Engineer: The target is a bacterial type II toxin-antitoxin mRNA interferase toxin of the RelE/StbE family.

Target sequence: MVETPRFRRMFRKHVRRDPALRVRIEQTLHLMSEDAFAPSLATHKLSGDLFGLLACSCGYDCRIISTIEVDDVAQQEVVLLLSIGTHEEVY

Starting nanobody, numbered sequentially: QLQLVESGGGLVQAGGSMRLSCAASGSSDSLVEGWHRQAPGKQRELVAAILDGRTNYDDSVKGRFTISRDNTKNTVYLQMNSLKVEDTAVYYCARIDLSDSSILLYWGQGTQVTVSS

A model of the two together, with the target as the first chain:
């Protein structure tokens, strides 16, 4: 998985406001590194999204926004981490 | 209210070049910006996108099209070189913003690009 500057910024913002989220986000990232479509993630396309953006759950009020890119050098798919949102920020 | 306005379309001969522009009237806190196109009888397809400094292109346009952004003008450009007849379509700019409470999807009105042989 690859992290964007926006993802890192949003991670720090949310963890500062709610330190308990750190553990849930880290557990979710671990699951995503093994299988981005594991059932407990509830990974889905964002409604009306034509850029291939995905959302998965990191708890009741937590969503990780991602996309899948192809790494041309390794010729494999890479999960690109774009942002983190709470219920208020994503919905 | 953010609005996206495309410009730069028109008629061009095969092998020619054209630059599309997409100006946004509003906040520039975007997650992803890009261009889609829809040819007659086909589904709308992603052409190029830029997200957090990373670019992504449809295979049919790699090496010929370049997406770029001018932050001072809040404008995204699509430079199209070596145009082919199959590039004929309505081109739409699109943008996804993250706001405090939602993910916001914006579309431009579309601009016709016609490539003649």

Analyst: All structures and binding outcomes here are computed predictions, not measurements.

Engineer: Would you expect Ala94→Leu in CDR3 to loosen the binder's hold?

Analyst: Yes, the predicted hold loosens. Ala94 rests against target Phe51, and with leucine no reliable bound arrangement emerges. There is probably too little room for a larger side chain.

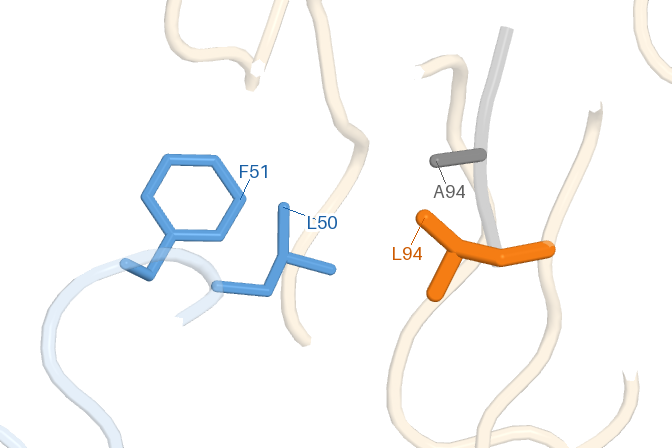
Ala94→Leu beside target Leu50 and Phe51, with the old side chain gray, the new one orange and target residues blue. These views use one predicted model apiece and draw its polar contacts as dashes; the text counts only contacts that most of the models share.

Engineer: How does predicted affinity change with Leu31→Val in CDR1?

Analyst: It holds steady, so the baseline stays. Leu31 grazes target Arg6, Leu53, Ile65 and Leu82, while the shorter valine brushes only the leucines. The lost contacts seem too light to matter.

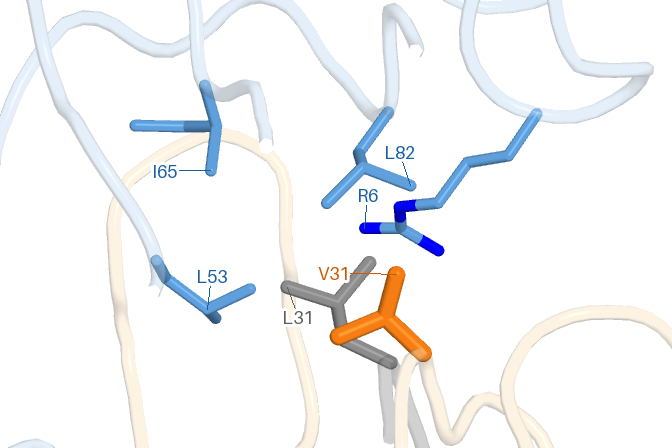
Leu31→Val with target Arg6, Leu53, Ile65 and Leu82.

Engineer: Might the CDR1 candidate Ser30→Asp bind more poorly?

Analyst: No, similar binding is expected. Aspartate keeps the backbone hydrogen bond to target Arg6, leans on that residue and forms a salt bridge with target Arg9. Binder Leu98 gains a backbone hydrogen bond to target Ser83, but binder Asp29 loses its salt bridge to Arg6. These changes may cancel, and serine stays.

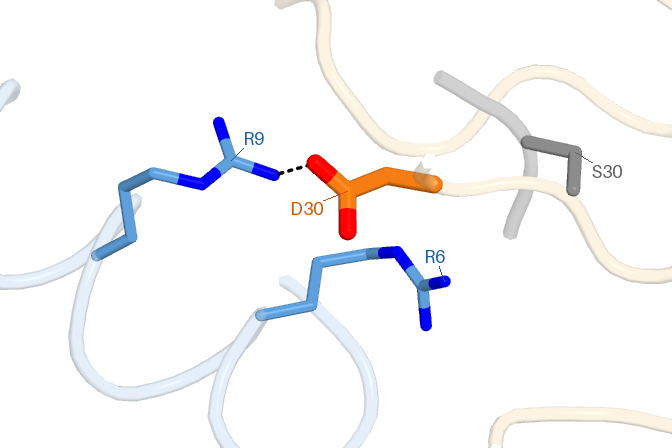
Ser30→Asp near target Arg6 and Arg9, with the old binder laid onto the new pose.

Engineer: How does Leu31→Gln/Gly34→Trp, both in CDR1, alter the interaction?

Analyst: The modelled interaction is diminished. Leu31 lightly touches a largely hydrophobic target patch, and Gly34 just reaches target Phe51, but the candidate cannot be placed with confidence. Tryptophan may crowd Phe51, or polar glutamine may suit the patch poorly; their effects cannot be separated.

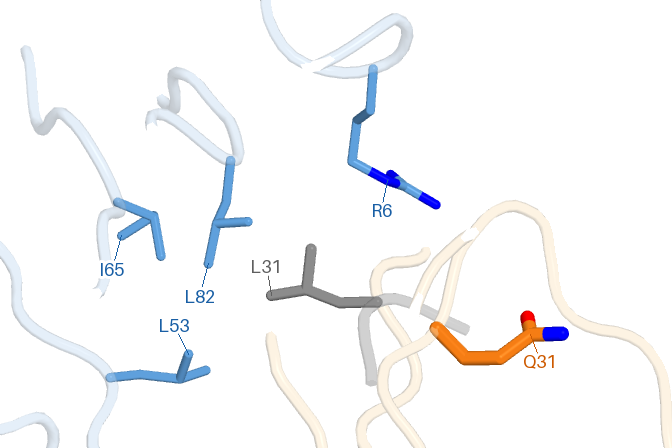
Leu31→Gln near target Arg6, Leu53, Ile65 and Leu82, with the candidate laid onto the earlier pose.

Engineer: Up, down or flat: predicted binding after Asn56→Arg in CDR2?

Analyst: Up, making this the baseline. Asn56 has no consistent partner, whereas arginine hydrogen-bonds to target Thr67 and the backbone of target Phe51 and Ile68. Its length and multiple donors probably let it span a gap that asparagine cannot.

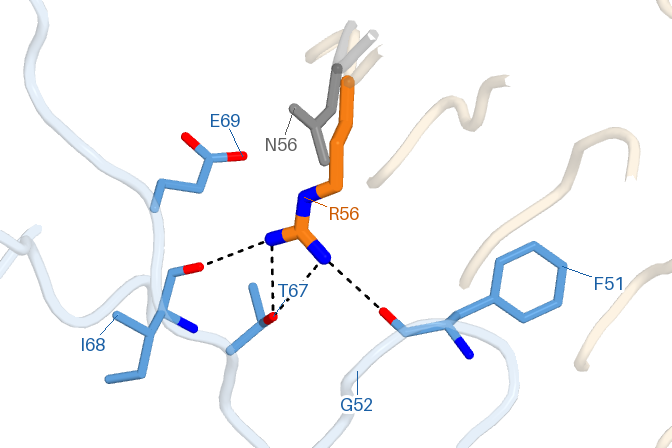
Asn56→Arg with target Phe51, Thr67, Ile68 and their neighbours.

Engineer: I'm deciding whether to order Gly53→Asp in CDR2. Should it bind better or worse than the baseline?

Analyst: Better, by prediction, and it is carried forward. Glycine makes no lasting contact, but aspartate settles against target Pro5, and binder Asp52 gains a hydrogen bond to the backbone of target Arg6. With no new salt bridge, the benefit may come from how the loop sits.

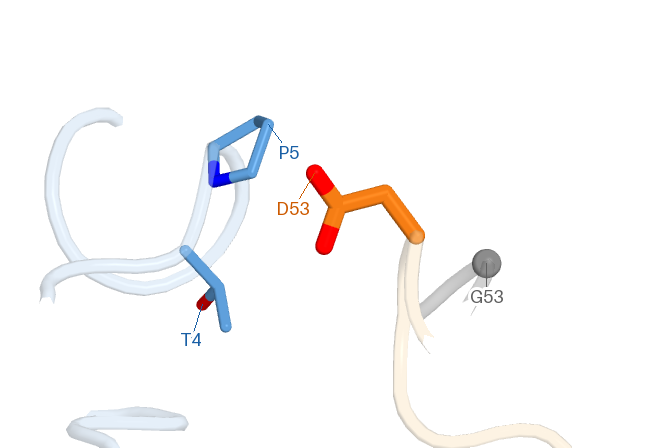
Gly53→Asp beside target Thr4 and Pro5.

Engineer: Would you expect Leu98→Gln/Ser102→Gly in CDR3 to loosen the hold?

Analyst: No, the predicted hold tightens, and both join the baseline. The old residues only skim the target. Gln98 hydrogen-bonds to target Arg6, Ser83 and the Ile84 backbone, while Gly102 makes a backbone-to-backbone hydrogen bond with target Glu88. Binder Ile103 also comes to rest on target Val90. The amide supplies polar groups that leucine lacks, and glycine may let the loop approach, but neither earns sole credit.

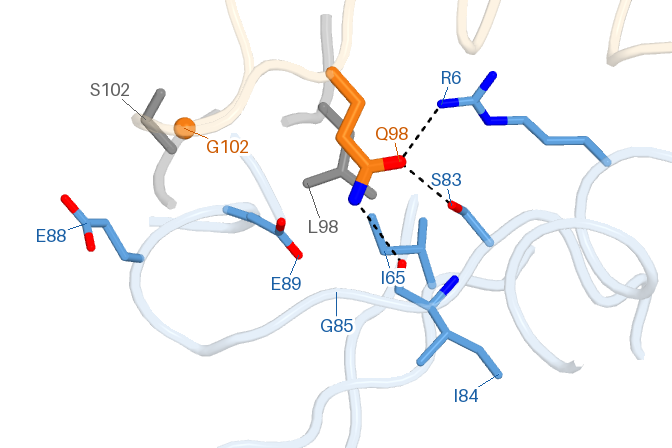
Leu98→Gln/Ser102→Gly with target residues including Arg6, Ser83, Ile84 and Glu88.

Engineer: Describe the change in predicted affinity from Ile96→Tyr/Gly102→Lys in CDR3.

Analyst: It falls. Tyrosine keeps isoleucine's contacts with target Phe51 and Leu53, adds target Leu46 and hydrogen-bonds to target Asp49. Lysine trades the backbone bond with target Glu88 for contact with His87 and a salt bridge to Glu89. Binder Asp100 gains salt bridges to target Lys13 and Arg17. However, binder Asp52 and Asp53 lose their packing against target Arg6 and Pro5, and binder Lys62 loses its bridge to target Asp72. The losses may outweigh the gains, though the contacts do not settle why.

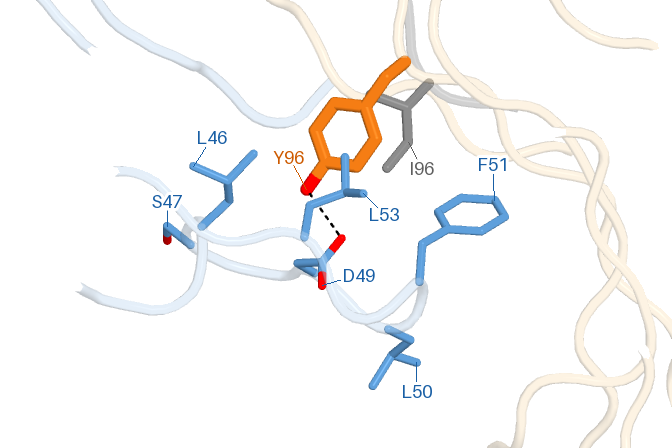
Ile96→Tyr with target residues including Leu46, Asp49, Phe51 and Leu53.

Engineer: Might Leu104→Gly in CDR3 be expected to bind more poorly?

Analyst: No, predicted binding is similar, and leucine stays. Neither residue engages the target consistently, which probably explains the tolerance.

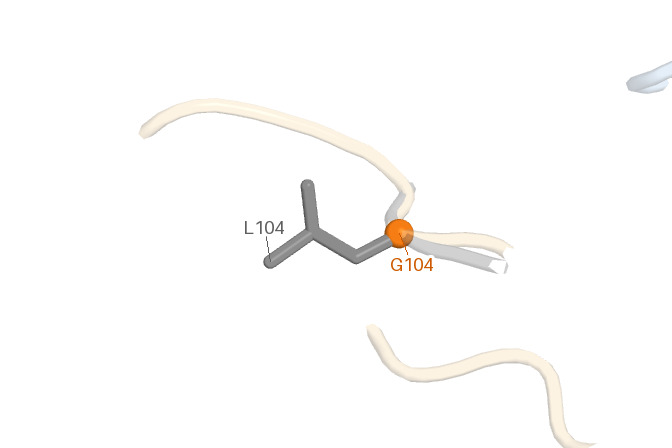
Leu104→Gly, with no target residue near enough to draw.

Engineer: State how Leu31→Ile/Asp52→Lys, spanning CDR1 and CDR2, alters the interaction.

Analyst: The computed interaction is greatly diminished. Isoleucine still lies against target Arg6, exchanging target Ile65 for Leu82. Asp52 nestles against target Thr4 and Arg6 and bonds to the Arg6 backbone, whereas lysine finds no stable partner. Binder Asp53 also leaves target Pro5, and binder Gln98 loses its bond to Arg6. New contacts, including a salt bridge from binder Asp29 to target Arg9, do not compensate. Charge reversal beside an arginine is a plausible cause, but it is not isolated here.

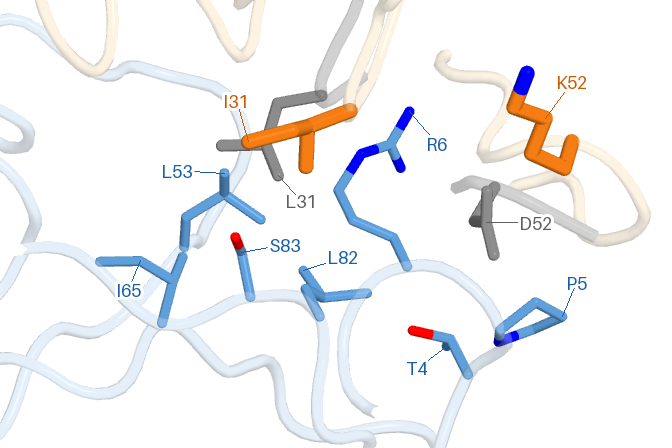
Leu31→Ile/Asp52→Lys with target residues including Thr4, Pro5, Arg6, Ile65 and Leu82.

Engineer: Up, down or flat: predicted binding after Gln98→Val in CDR3?

Analyst: Down. Valine merely brushes target Arg6 and cannot replace the hydrogen bonds to target Arg6, Ser83 and Ile84. Those bonds appear important, since the drop comes even though binder Asp100 no longer sits near the like-charged target Glu89.

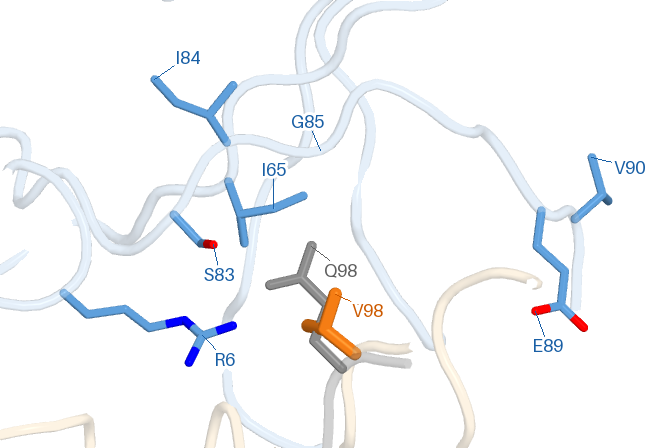
Gln98→Val with target residues including Arg6, Ser83, Ile84 and Glu89.

Engineer: I'm considering ordering Ser30→Val in CDR1. Better or worse than the baseline?

Analyst: Better; predicted binding improves, and valine is kept. Ser30 only grazes target Arg6 in this baseline, while Val30 makes a backbone hydrogen bond to it. Binder Leu31 also takes over from Val32 against target Leu53. Valine's side chain cannot hydrogen-bond, so it may act by shaping the loop.

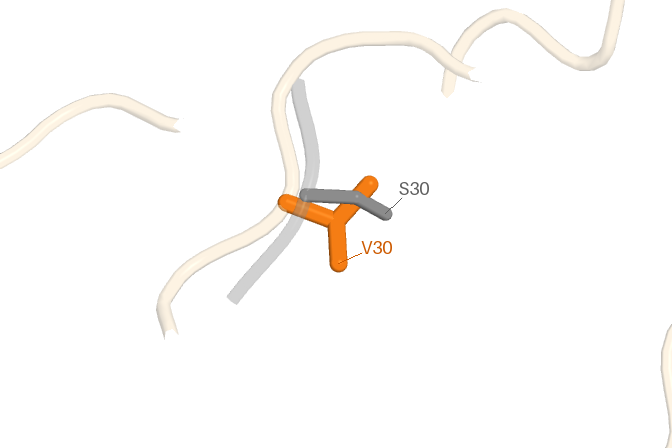
Ser30→Val, with no target residue within drawing range.

Engineer: Would you expect Asp100→Ser in CDR3 to loosen the hold?

Analyst: No, the modelled hold is about the same, so aspartate stays. Serine removes a negative charge near target Glu89 and lightly touches it and Glu88. Any repulsion there apparently costs little.

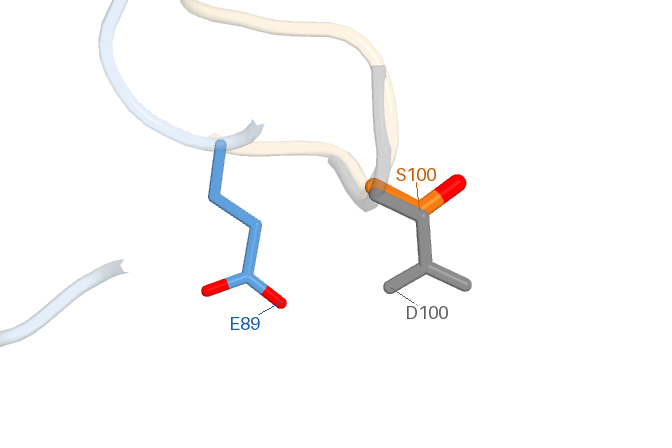
Asp100→Ser beside target Glu89.

Engineer: What happens to predicted affinity with Arg54→Leu in CDR2?

Analyst: It falls. Leucine preserves the contact with target Leu80 but loses the salt bridge to target Glu69. Binder Arg56 pairs with Glu69 instead without making up the loss, suggesting that the charge is useful at position 54 itself.

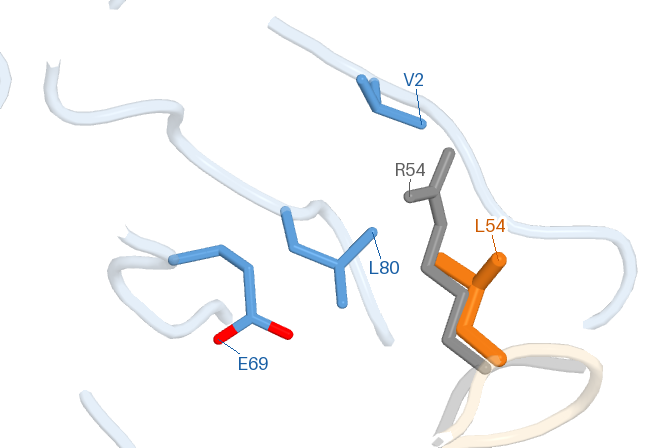
Arg54→Leu with target Val2, Glu69 and Leu80.

Engineer: Might the CDR3 substitution Ser101→Gly weaken binding?

Analyst: No, similar binding is expected, and the baseline stands. Both residues only skim target Glu88, so the hydroxyl seems dispensable.

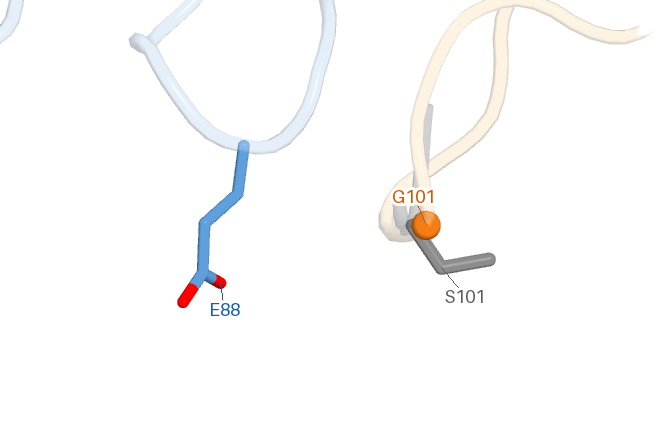
Ser101→Gly beside target Glu88.

Engineer: How does Asp52→Trp/Arg56→Gln in CDR2 alter the interaction?

Analyst: The predicted interaction is diminished. Tryptophan lies against target Pro5, which binder Asp53 leaves, and gives up aspartate's contacts with target Thr4 and Arg6. Glutamine loses arginine's hydrogen bonds and just grazes target Thr67, Ile68 and Glu69. Binder Val30 loses its bond to Arg6 too. Either substitution could be responsible.

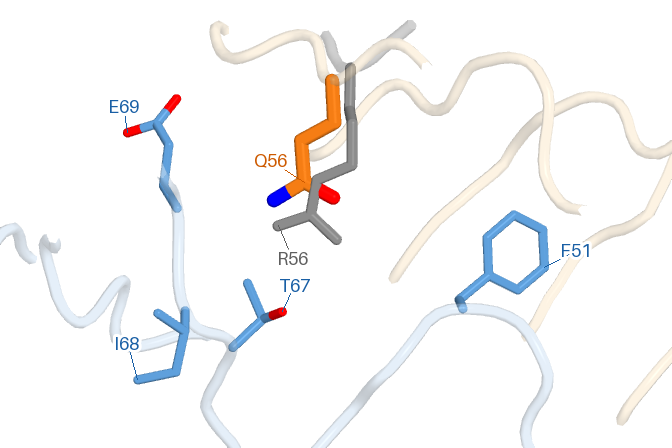
Arg56→Gln with target Phe51, Thr67, Ile68 and Glu69.

Engineer: Which design comes out best overall?

Analyst: The one carrying Ser30→Val/Gly53→Asp/Asn56→Arg/Leu98→Gln/Ser102→Gly, predicted to bind far better than the start: QLQLVESGGGLVQAGGSMRLSCAASGSSDVLVEGWHRQAPGKQRELVAAILDDRTRYDDSVKGRFTISRDNTKNTVYLQMNSLKVEDTAVYYCARIDQSDSGILLYWGQGTQVTVSS

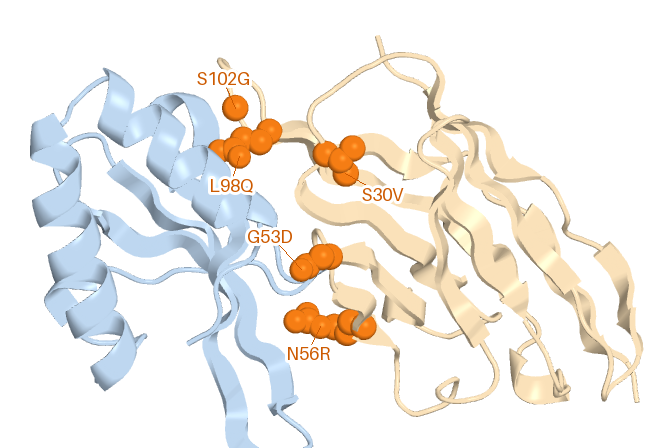
The final complex, with the target pale blue, the binder pale orange and side chains that differ from the start as orange spheres.

Engineer: What does this target want from a binder?

Analyst: The predictions favor a hydrophobic cradle for target Phe51, built from binder Val32, Leu46, Ala49, Ala94 and Ile96, with His36 and Trp107 engaging target Leu50. Around it they favor well-placed polar groups: binder Arg54 for target Glu69, Arg56 for target Thr67 and nearby backbone, and Gln98 for target Arg6, Ser83 and Ile84. Binder Val30, Asp52 and Asp53 hold the target's Thr4 to Arg6 stretch, while Gly102 meets the target's Glu88 backbone, although positions 52 and 102 change only in pairs.

The predictions argue against bulk at binder position 94 and hydrophobic replacements at 54 and 98, and less certainly against large residues at 34 or a bulky or positive one at 52. The substitutions tried at 100, 101 and 104 make little difference.